# Design review: a nanobody against aspartate 1-decarboxylase

The target is bacterial aspartate 1-decarboxylase.

Target sequence: MQEFMLKAKLHRATITHAELSYEGSLSIDQELMAAVGLREFERIHIYNINNGERFETYAIKAPGGSGTVGLNGAAARKGMVGDLIIIVSYCLVDAADLANYRPQIALLGSNNRIKEMIAG

Starting nanobody, numbered sequentially rather than by an antibody scheme: QVKLEESGGGLVQAGGSLRLSCAASGRTSSIVFTGWFRQTPGKERELVAAIWSSGGTTHYADSVKGRFTISRDNAKSTVYLQMNSLKPEDTAVYYCAAWDPRSLKDYWGPGTQVTVSS

Predicted structure:
């Protein structure tokens, strides 16, 4: 039996751009993605702390070290520059592996730099 | 395609100022991020300053806050880095980078040398 588990979380990311005319996606600094094990084109869930919106999209890589977290396409209707969001992904884990399972979680601070990695 | 070309580098005494320019050509209307990175020999590139297309959002490395200012002239498709109160530790090759989410591509200039003498 497999369980549906939190895989990755970027907590309190600040939106750096919102572009309605682009293809739907969320742009994420690739160093942030690497820190929590997010992959390009992975399905992600976004929870907007400022306005309460929740939606799904996919991740695309932005330049490492840029601090980019950006709303593209239809996602741009779900928030604005300066909003705080939570970015999460989920995965299936075999029940036999759950005892040692830990999600990868990062708390972000100013300029979307990692403030703290939180071991699950 | 987008092409970037840096200019304005050179030799300057500590305490002096330089203004770097990053001129973009080609299909520039879709660029959402432009940033200045610097690299010293034997080290990885580090972000110095960044500007996003909407809202004028800017980020600065802690080591340059209060001394450097990034700005954009959309009519000229040019991003500037005003560097004031320069220190010898600011010596590096400065690269302009731009990013377009539609093409999923980074664009980089060839770099311009900044040397700050003590």
């Amino acid at each position: 039996m497999q369980e549906f588990m939190l895989k990755a979380k970027l907590h309190r990311a600040t939106i750096t751009h919102a572009e309605l005319s682009y293809e739907g996606s969320l742009s994420i600094d690739q160093e942030l993605m690497a820190a929590v094990g997010l992959r390009e084109f992975e399905r992600i869930h976004i929870y907007n702390i400022n306005n309460g919106e929740r939606f799904e999209t996919y991740a695309i890589k932005a330049p490492g070290g840029s601090g980019t977290v950006g709303l593209n396409g239809a996602a741009a209707r779900k928030g604005m520059v300066g909003d705080l969001i939570i970015i999460v992904s989920y995965c299936l884990v075999d029940a036999a592996d759950l005892a040692n399972y830990r999600p990868q979680i990062a708390l972000l601070g100013s300029n979307n730099r990692i403030k703290e990695m939180i071991a699950g | 395609q987008v092409k970037l070309e840096e200019s304005g580098g050179g030799l300057v005494q500590a305490g002096g100022s330089l203004r770097l320019s990053c001129a973009a050509s080609g299909r520039t209307s879709s660029i959402v991020f432009t940033g200045w990175f610097r690299q010293t020999p034997g080290k990885e590139r580090e972000l110095v300053a960044a500007i996003w297309s909407s809202g004028g959002t800017t980020h600065y490395a802690d080591s340059v806050k209060g001394r450097f200012t990034i700005s954009r002239d959309n009519a000229k498709s040019t991003v500037y880095l005003q560097m004031n109160s320069l220190k010898p530790e600011d010596t590096a090759v400065y690269y302009c980078a731009a990013w377009d989410p539609r093409s999923l591509k980074d664009y980089w200039g060839p770099g311009t040398q900044v040397t700050v003498s003590s």

All structures and binding changes here are computed predictions, unconfirmed by measurement.

## Step 1. Val32Leu/Asp106Ser

The starting nanobody is the first baseline. Its Val32, in CDR1, rests against target His17, Glu19 and Tyr22, while Asp106, in CDR3, grazes target Pro63. Grafting Val32Leu/Asp106Ser onto the baseline is predicted to loosen its grip on the target.

The variant has no reliable pose and is dropped. Leucine may crowd a snug site, or the lost carboxylate may matter, but the two effects cannot be separated.

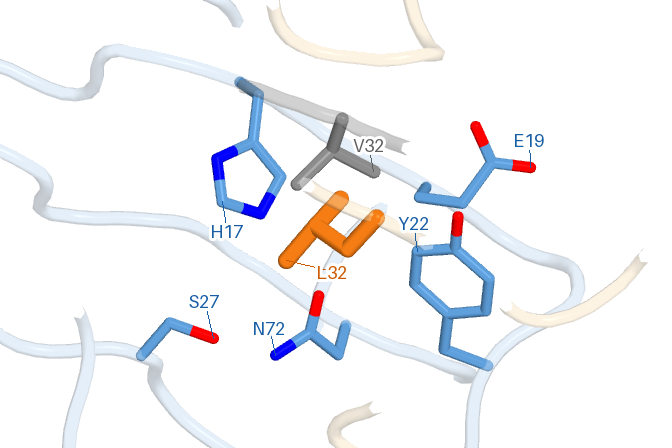
Val32Leu near target His17, Glu19 and Tyr22, with the old side chain in gray, the new one in orange and target residues in blue. Here and below, any dashes link polar atoms that lie close in one sampled model; the description keeps to bonds found in a majority of the models.

## Step 2. Ser29Thr

Ser29Thr adds a methyl group to a CDR1 residue that only brushes target Tyr22. The binder's predicted hold is neither tighter nor looser.

Thr29 makes no consistent contact with the target, which suggests a peripheral position. The baseline keeps serine.

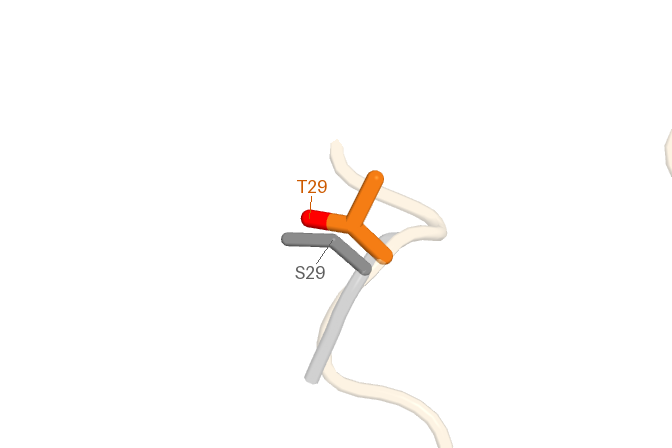
Ser29Thr, with no target residue near enough to be drawn.

## Step 3. Ile31Phe/Arg102Val

Both binder residues lie by target Tyr22: Ile31 in CDR1 just reaches it, and Arg102 in CDR3 leans against it. The expected effect of Ile31Phe/Arg102Val on affinity is detrimental.

No dependable pose emerges, and the pair is set aside. A short, branched valine may fail to cover the tyrosine ring as arginine does, though the bulkier Phe31 could also be responsible.

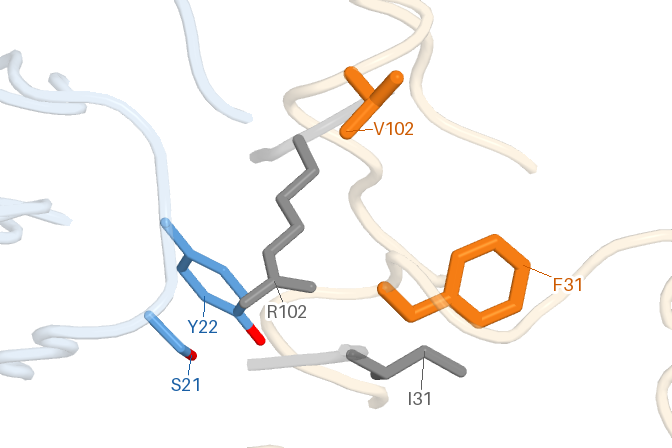
Ile31Phe/Arg102Val beside target Ser21 and Tyr22.

## Step 4. Pro101Asn/Leu104Pro

In the binder's CDR3, Pro101 contacts target Tyr22 and Leu104 contacts target Ile60. Introducing Pro101Asn/Leu104Pro weakens the baseline's modelled grip.

The variant cannot be placed with confidence and is not kept. Removing one proline and adding another may reshape the loop while disturbing two nonpolar contacts.

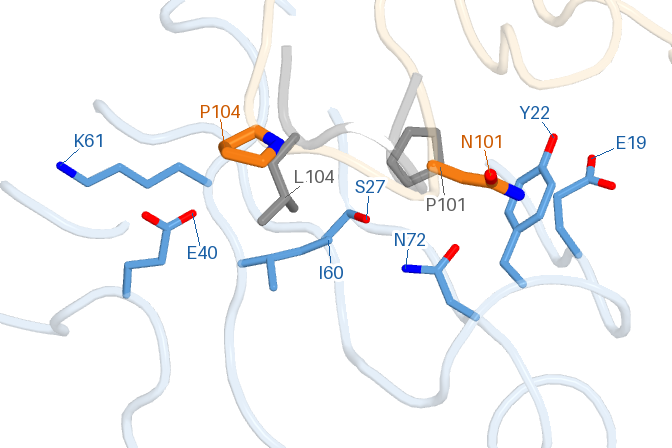
Pro101Asn/Leu104Pro laid onto the earlier design's pose, near target Tyr22, Glu40, Ile60 and Asn72.

## Step 5. Phe33Leu

Phe33Leu removes the CDR1 aromatic ring that lies against target Ser66. The predicted hold on the target is looser.

The new contacts are too uncertain to read. Since leucine is also hydrophobic, the ring's size or flat shape probably matters. Phe33 stays.

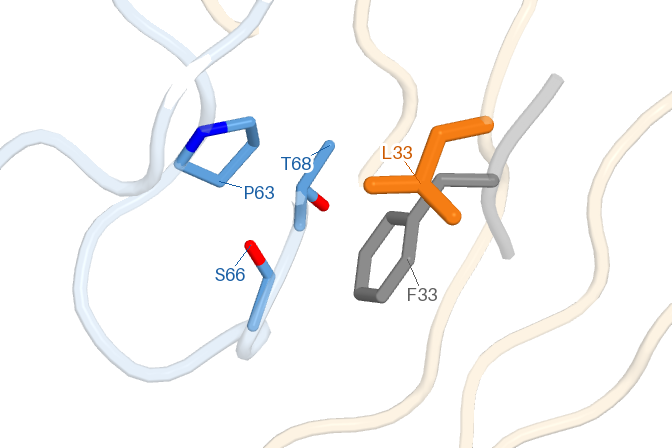
Phe33Leu beside target Pro63, Ser66 and Thr68.

## Step 6. Pro101Ala

This edit trims binder Pro101, which sits against target Tyr22, to alanine. Its computed effect on affinity is detrimental.

There is no trustworthy pose to inspect. Alanine offers less nonpolar surface and less backbone restraint, and either loss could contribute. The baseline is unchanged.

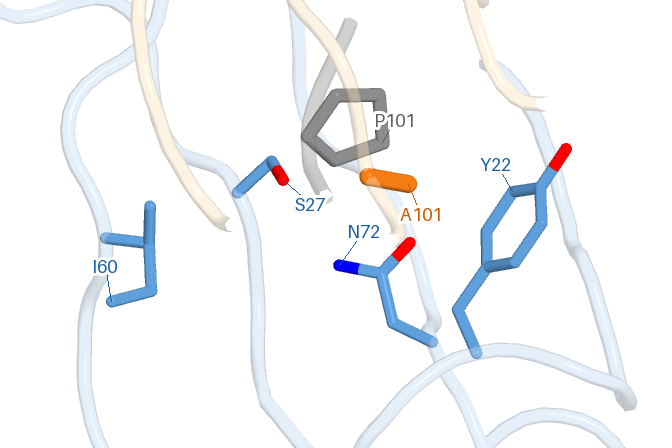
Pro101Ala among target Tyr22, Ser27, Ile60 and Asn72.

## Step 7. Leu104Arg

Binder Leu104 touches only Ile60, on a target strand. Grafting Leu104Arg onto the baseline is predicted to improve its grip greatly.

Arg104 keeps the Ile60 contact, adds one with target Phe41 and forms a salt bridge with target Glu40. Arginine probably suits this mixed patch because its hydrocarbon stem can cover nonpolar surface while its charged tip reaches the acid. Leu104Arg joins the baseline.

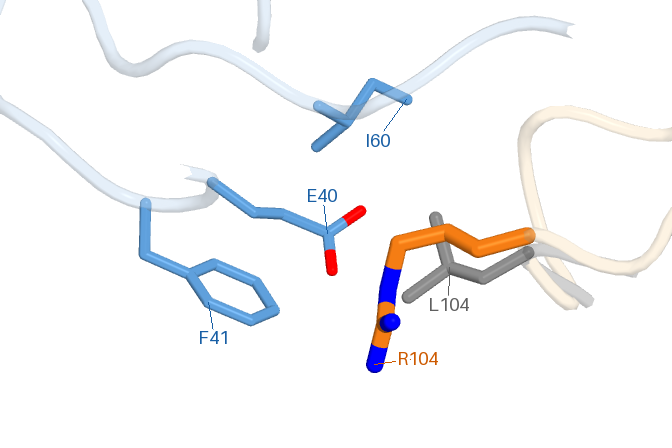
Leu104Arg with target Glu40, Phe41 and Ile60.

## Step 8. Arg104Val

Arg104Val puts a short nonpolar side chain where the binder now engages target Glu40, Phe41 and Ile60. The modelled hold becomes looser.

Val104 has no lasting target contact. Binder Trp99 also leaves target Ile60, and binder Arg102 loses a hydrogen bond to the backbone of target Ser21. Valine seems to lack both the reach and the charge for this patch, so arginine stays.

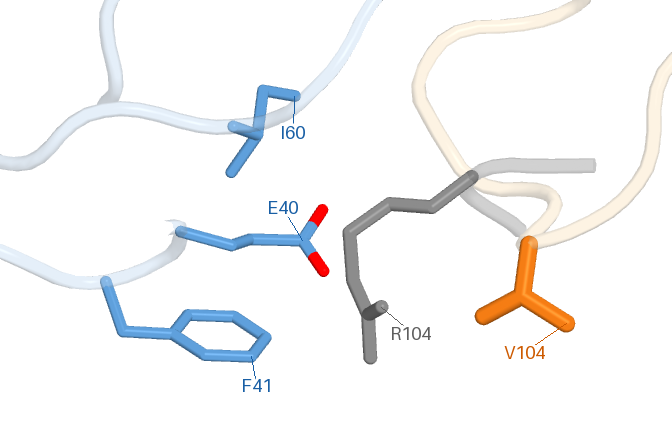
Arg104Val with target Glu40, Phe41 and Ile60.

## Step 9. Asp106Glu

Binder Asp106 only skims target Pro63, and Asp106Glu lengthens it by one methylene without altering its charge. The expected effect on affinity is beneficial.

Glu106 now settles against Pro63, although the hydrogen bond from binder Arg102 to the target's Ser21 backbone disappears. The extra reach plausibly closes a gap to this target loop. Asp106Glu is carried forward with Leu104Arg.

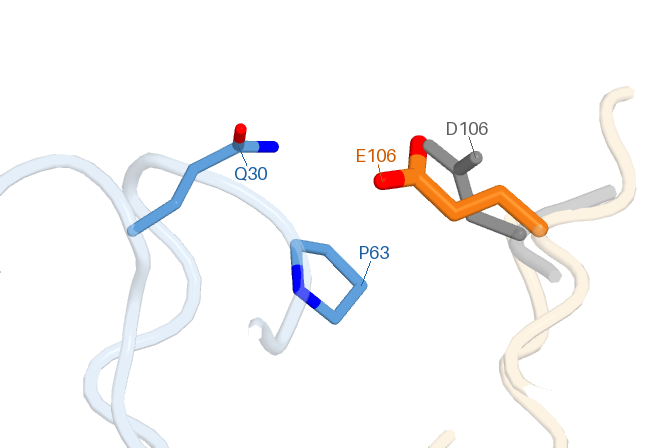
Asp106Glu near target Gln30 and Pro63.

## Step 10. Arg104Lys

Binder Arg104 pairs with target Glu40 and lies across Phe41 and Ile60; lysine preserves its positive charge. Placing Arg104Lys on the baseline loosens its predicted grip.

Of those three partners, Lys104 retains only Ile60. Binder Arg102 also loses target Tyr22, while binder Trp52 gains target Ser66. Charge alone appears insufficient, and arginine's longer reach and flat guanidinium group probably let it engage Glu40 and Phe41 together. Arg104 remains.

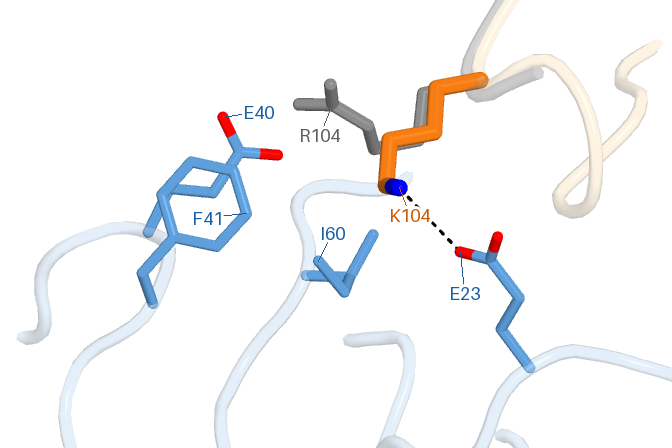
Arg104Lys among target Glu23, Glu40, Phe41 and Ile60.

## Step 11. His59Ser/Pro101Leu

His59Ser/Pro101Leu shrinks a CDR2 residue resting on target Asn111 and enlarges the CDR3 residue resting on target Tyr22. The binder's predicted hold is much tighter.

Leu101 spans target Glu19, Tyr22 and Asn72, while Ser59 scarcely reaches Asn111. Binder Thr57 gains a contact with target Val81. Target Tyr22 loses its hydrogen bond to the backbone of binder Ser30 and its contact with binder Val32.

Leucine's broader packing is a plausible explanation, but neither edit is tested alone, so the credit belongs to the pair. Both enter the baseline.

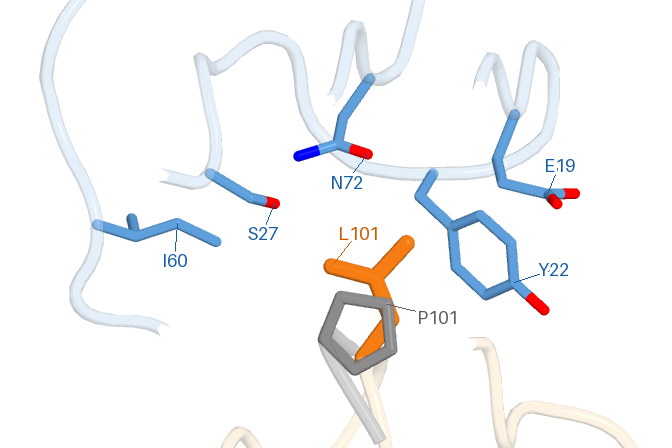
Pro101Leu near target Glu19, Tyr22 and Asn72.

## Step 12. Thr57Phe/Ser59Tyr

In CDR2, Thr57 meets target Val81 and Ser59 lightly touches target Asn111. The computed effect of Thr57Phe/Ser59Tyr on affinity is detrimental.

Both rings find partners: Phe57 meets target Thr14, Thr16 and Val81, and Tyr59 meets Asn111. However, hydrogen bonds are lost between the backbone of binder Tyr60 and Asn111, and between binder Glu106 and target Gln30. The added bulk may shift the binder enough to trade polar contacts for less useful packing. Neither edit is kept.

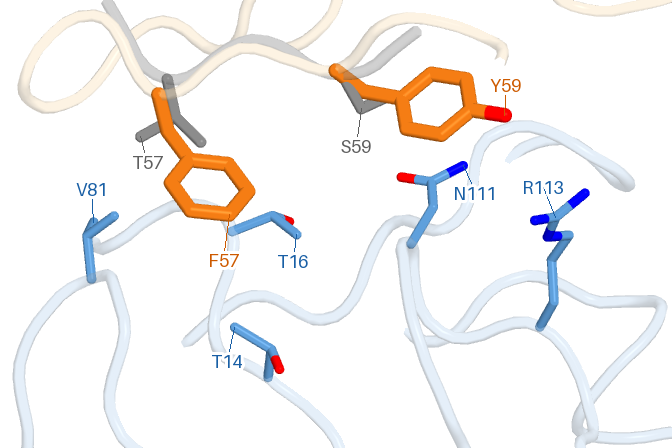
Thr57Phe/Ser59Tyr near target Thr14, Thr16, Val81 and Asn111.

## Step 13. Ser29Thr

Binder Ser29 still makes only glancing contact with target Tyr22. Grafting Ser29Thr onto the current baseline leaves its predicted grip about the same.

Thr29 touches Tyr22 just as faintly. As in step 2, the extra methyl seems to have little to engage, and serine stays.

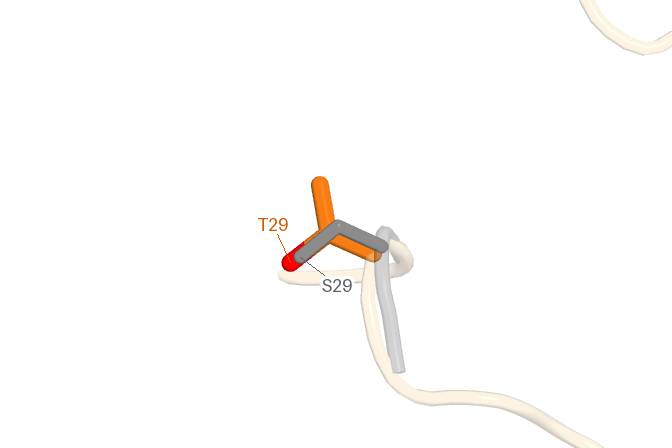
Ser29Thr, with no target residue within drawing distance.

## Step 14. Leu101Tyr

Leu101Tyr brings a larger, hydroxyl-bearing ring to the binder position that contacts target Glu19, Tyr22 and Asn72. The modelled hold is looser.

Tyr101 keeps Tyr22 and Asn72 and adds hydrogen bonds to target Ser25 and the backbone of target Glu23. It gives up Glu19, as does binder Val32, which picks up Tyr22 instead. The new bonds may not repay the lost packing and the cost of stripping water from polar groups. Leu101 is retained.

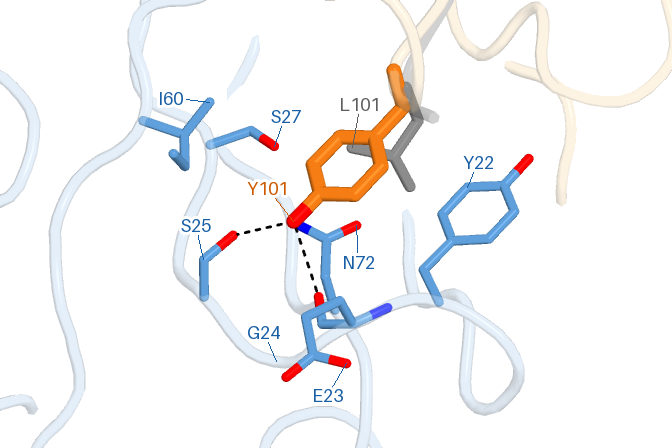
Leu101Tyr beside target Tyr22, Glu23, Ser25 and Asn72.

## Step 15. Phe33Glu/Ser59Gln

Binder Phe33 lies on target Ser66, and binder Ser59 sits at the fringe of target Asn111. The expected effect of Phe33Glu/Ser59Gln on affinity is strongly detrimental.

The variant yields no credible pose and is discarded. Replacing an interface ring with a charge is likely costly, in keeping with the sensitivity seen in step 5, but Gln59 may contribute too.

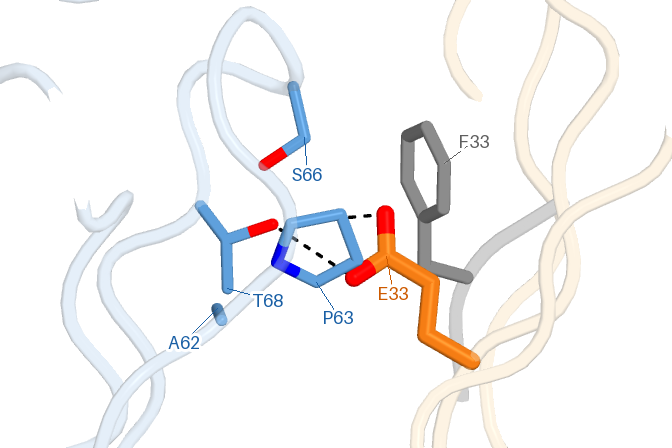
Phe33Glu near target Ala62, Pro63, Ser66 and Thr68.

## Step 16. Phe33Leu/Ser54Val

Binder Phe33 contacts target Ser66. In CDR2, Ser54 rests on target His17 and hydrogen-bonds to target Glu19 and the backbone of Ala18. Adding Phe33Leu/Ser54Val to the baseline is predicted to loosen its grip sharply.

Leu33 contacts target Pro63 instead, and Val54 merely grazes Glu19. Binder Thr57, Trp99 and Glu106 lose their respective links to target Val81, Ile60 and Gln30. The backbone of binder Ser29 gains a hydrogen bond to target Tyr22, and binder Trp52 meets Ser66.

Phe33Leu is already unfavorable alone in step 5, and removing the serine hydroxyl probably adds to the cost, though the shares are unknown. The baseline stands.

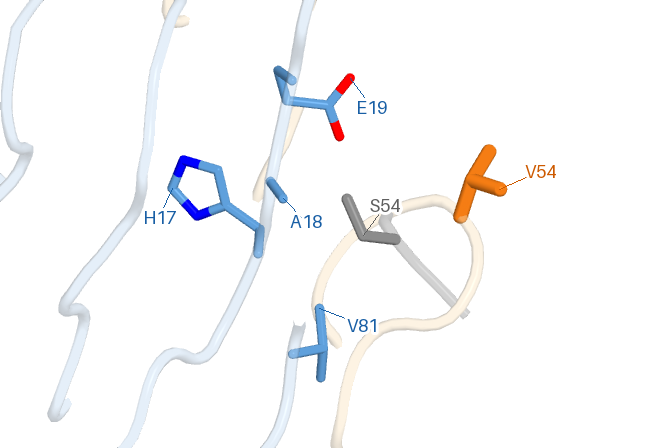
Ser54Val beside target His17, Ala18, Glu19 and Val81.

## Step 17. Glu106Arg

Glu106Arg reverses the charge of a binder residue that lies against target Pro63 and hydrogen-bonds to Gln30, on a target helix. The predicted hold is far looser.

Arg106 keeps Pro63 but loses the Gln30 bond, while binder Ser59 gains packing against target Asn111. Arginine's side chain cannot accept a hydrogen bond as glutamate's does, and its bulk or charge may add a further penalty. The edit is dropped.

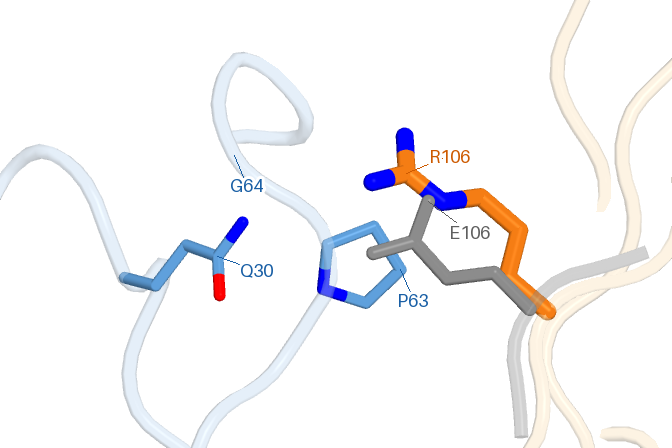
Glu106Arg near target Gln30, Pro63 and Gly64.

## Step 18. Glu106Gln

Glu106Gln neutralizes the same binder side chain, which contacts target Gln30 and Pro63, while preserving its length. The computed effect on affinity is detrimental.

Gln106 stays against Pro63 without bonding to Gln30. An amide is a weaker acceptor than a carboxylate, so together with step 9 this suggests that both length and acidic character matter. Glu106 stays.

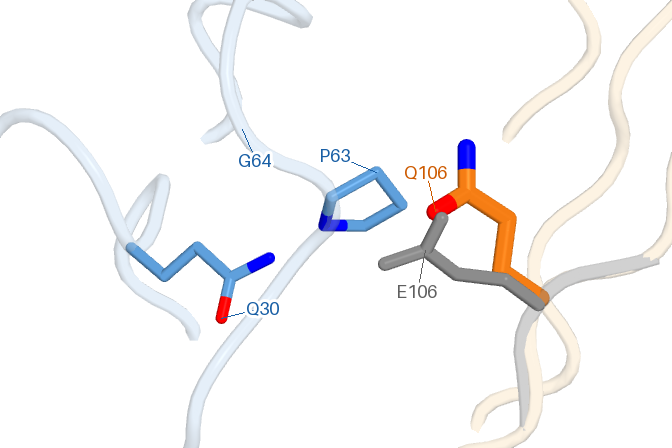
Glu106Gln near target Gln30, Pro63 and Gly64.

## Step 19. Leu101Val/Glu106Asn

Binder Leu101 covers target Glu19, Tyr22 and Asn72, while binder Glu106 engages target Gln30 and Pro63. Grafting Leu101Val/Glu106Asn onto the baseline greatly weakens its modelled grip.

Val101 retains only Tyr22, and Asn106 only Pro63. Both shorter side chains appear to fall short of their other partners, though their individual costs cannot be separated. Neither is carried forward.

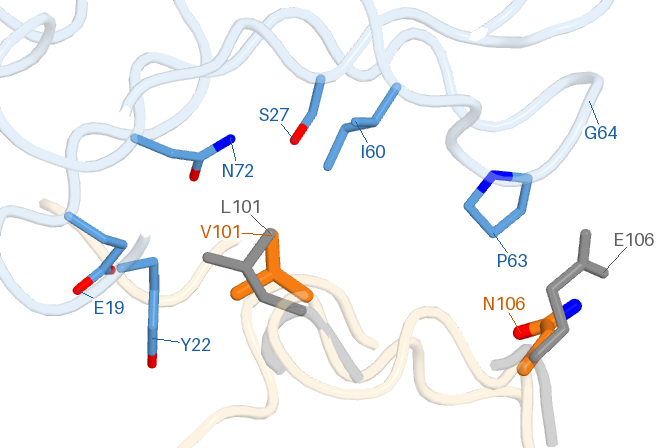
Leu101Val/Glu106Asn near target Glu19, Tyr22, Pro63 and Asn72.

## The final design

The best design is the baseline set in step 11, carrying His59Ser/Pro101Leu/Leu104Arg/Asp106Glu. It is predicted to bind far better than the starting nanobody, and its interface is modelled with confidence.

Final sequence: QVKLEESGGGLVQAGGSLRLSCAASGRTSSIVFTGWFRQTPGKERELVAAIWSSGGTTSYADSVKGRFTISRDNAKSTVYLQMNSLKPEDTAVYYCAAWDLRSRKEYWGPGTQVTVSS

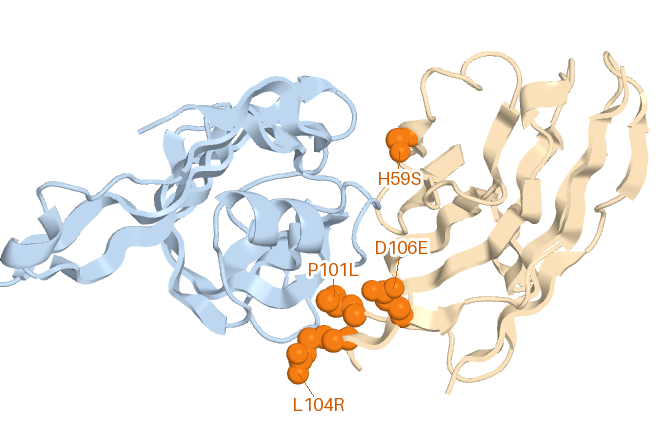
The whole final complex, with the target in pale blue, the binder in pale orange and side chains that differ from the start as orange spheres.

## What this target wants from a binder

The predictions favor CDR3 side chains long enough to reach several partners, with chemistry to match. The clearest cases are arginine at 104, for target Glu40, Phe41 and Ile60, and glutamate at 106, for target Gln30 and Pro63. Even close relatives fare worse: lysine at 104, and aspartate or glutamine at 106. At 101, a medium-sized nonpolar leucine appears to suit target Glu19, Tyr22 and Asn72. It outperforms tyrosine directly, though its advantage over proline is seen only alongside His59Ser.

In the other loops, the models favor keeping aromatic Phe33 against target Ser66 and, less certainly, small polar Ser54 by target Ala18 and Glu19. Binder Val32 and Arg102 supply packing but are edited only in pairs. Binder Trp52, Ser53 and Trp99, with framework Leu47 and Tyr60, also contact the target, and their tolerance for change is untested. Binder position 29 accepts serine or threonine about equally.

The predictions argue against shortening binder residues 101, 104 and 106, placing a positive charge at 106, removing the ring at 33, or installing aromatics at 57 and 59 together. They favor new contacts that leave the main existing ones intact, since a larger side chain can touch more of this target and still lower the expected affinity.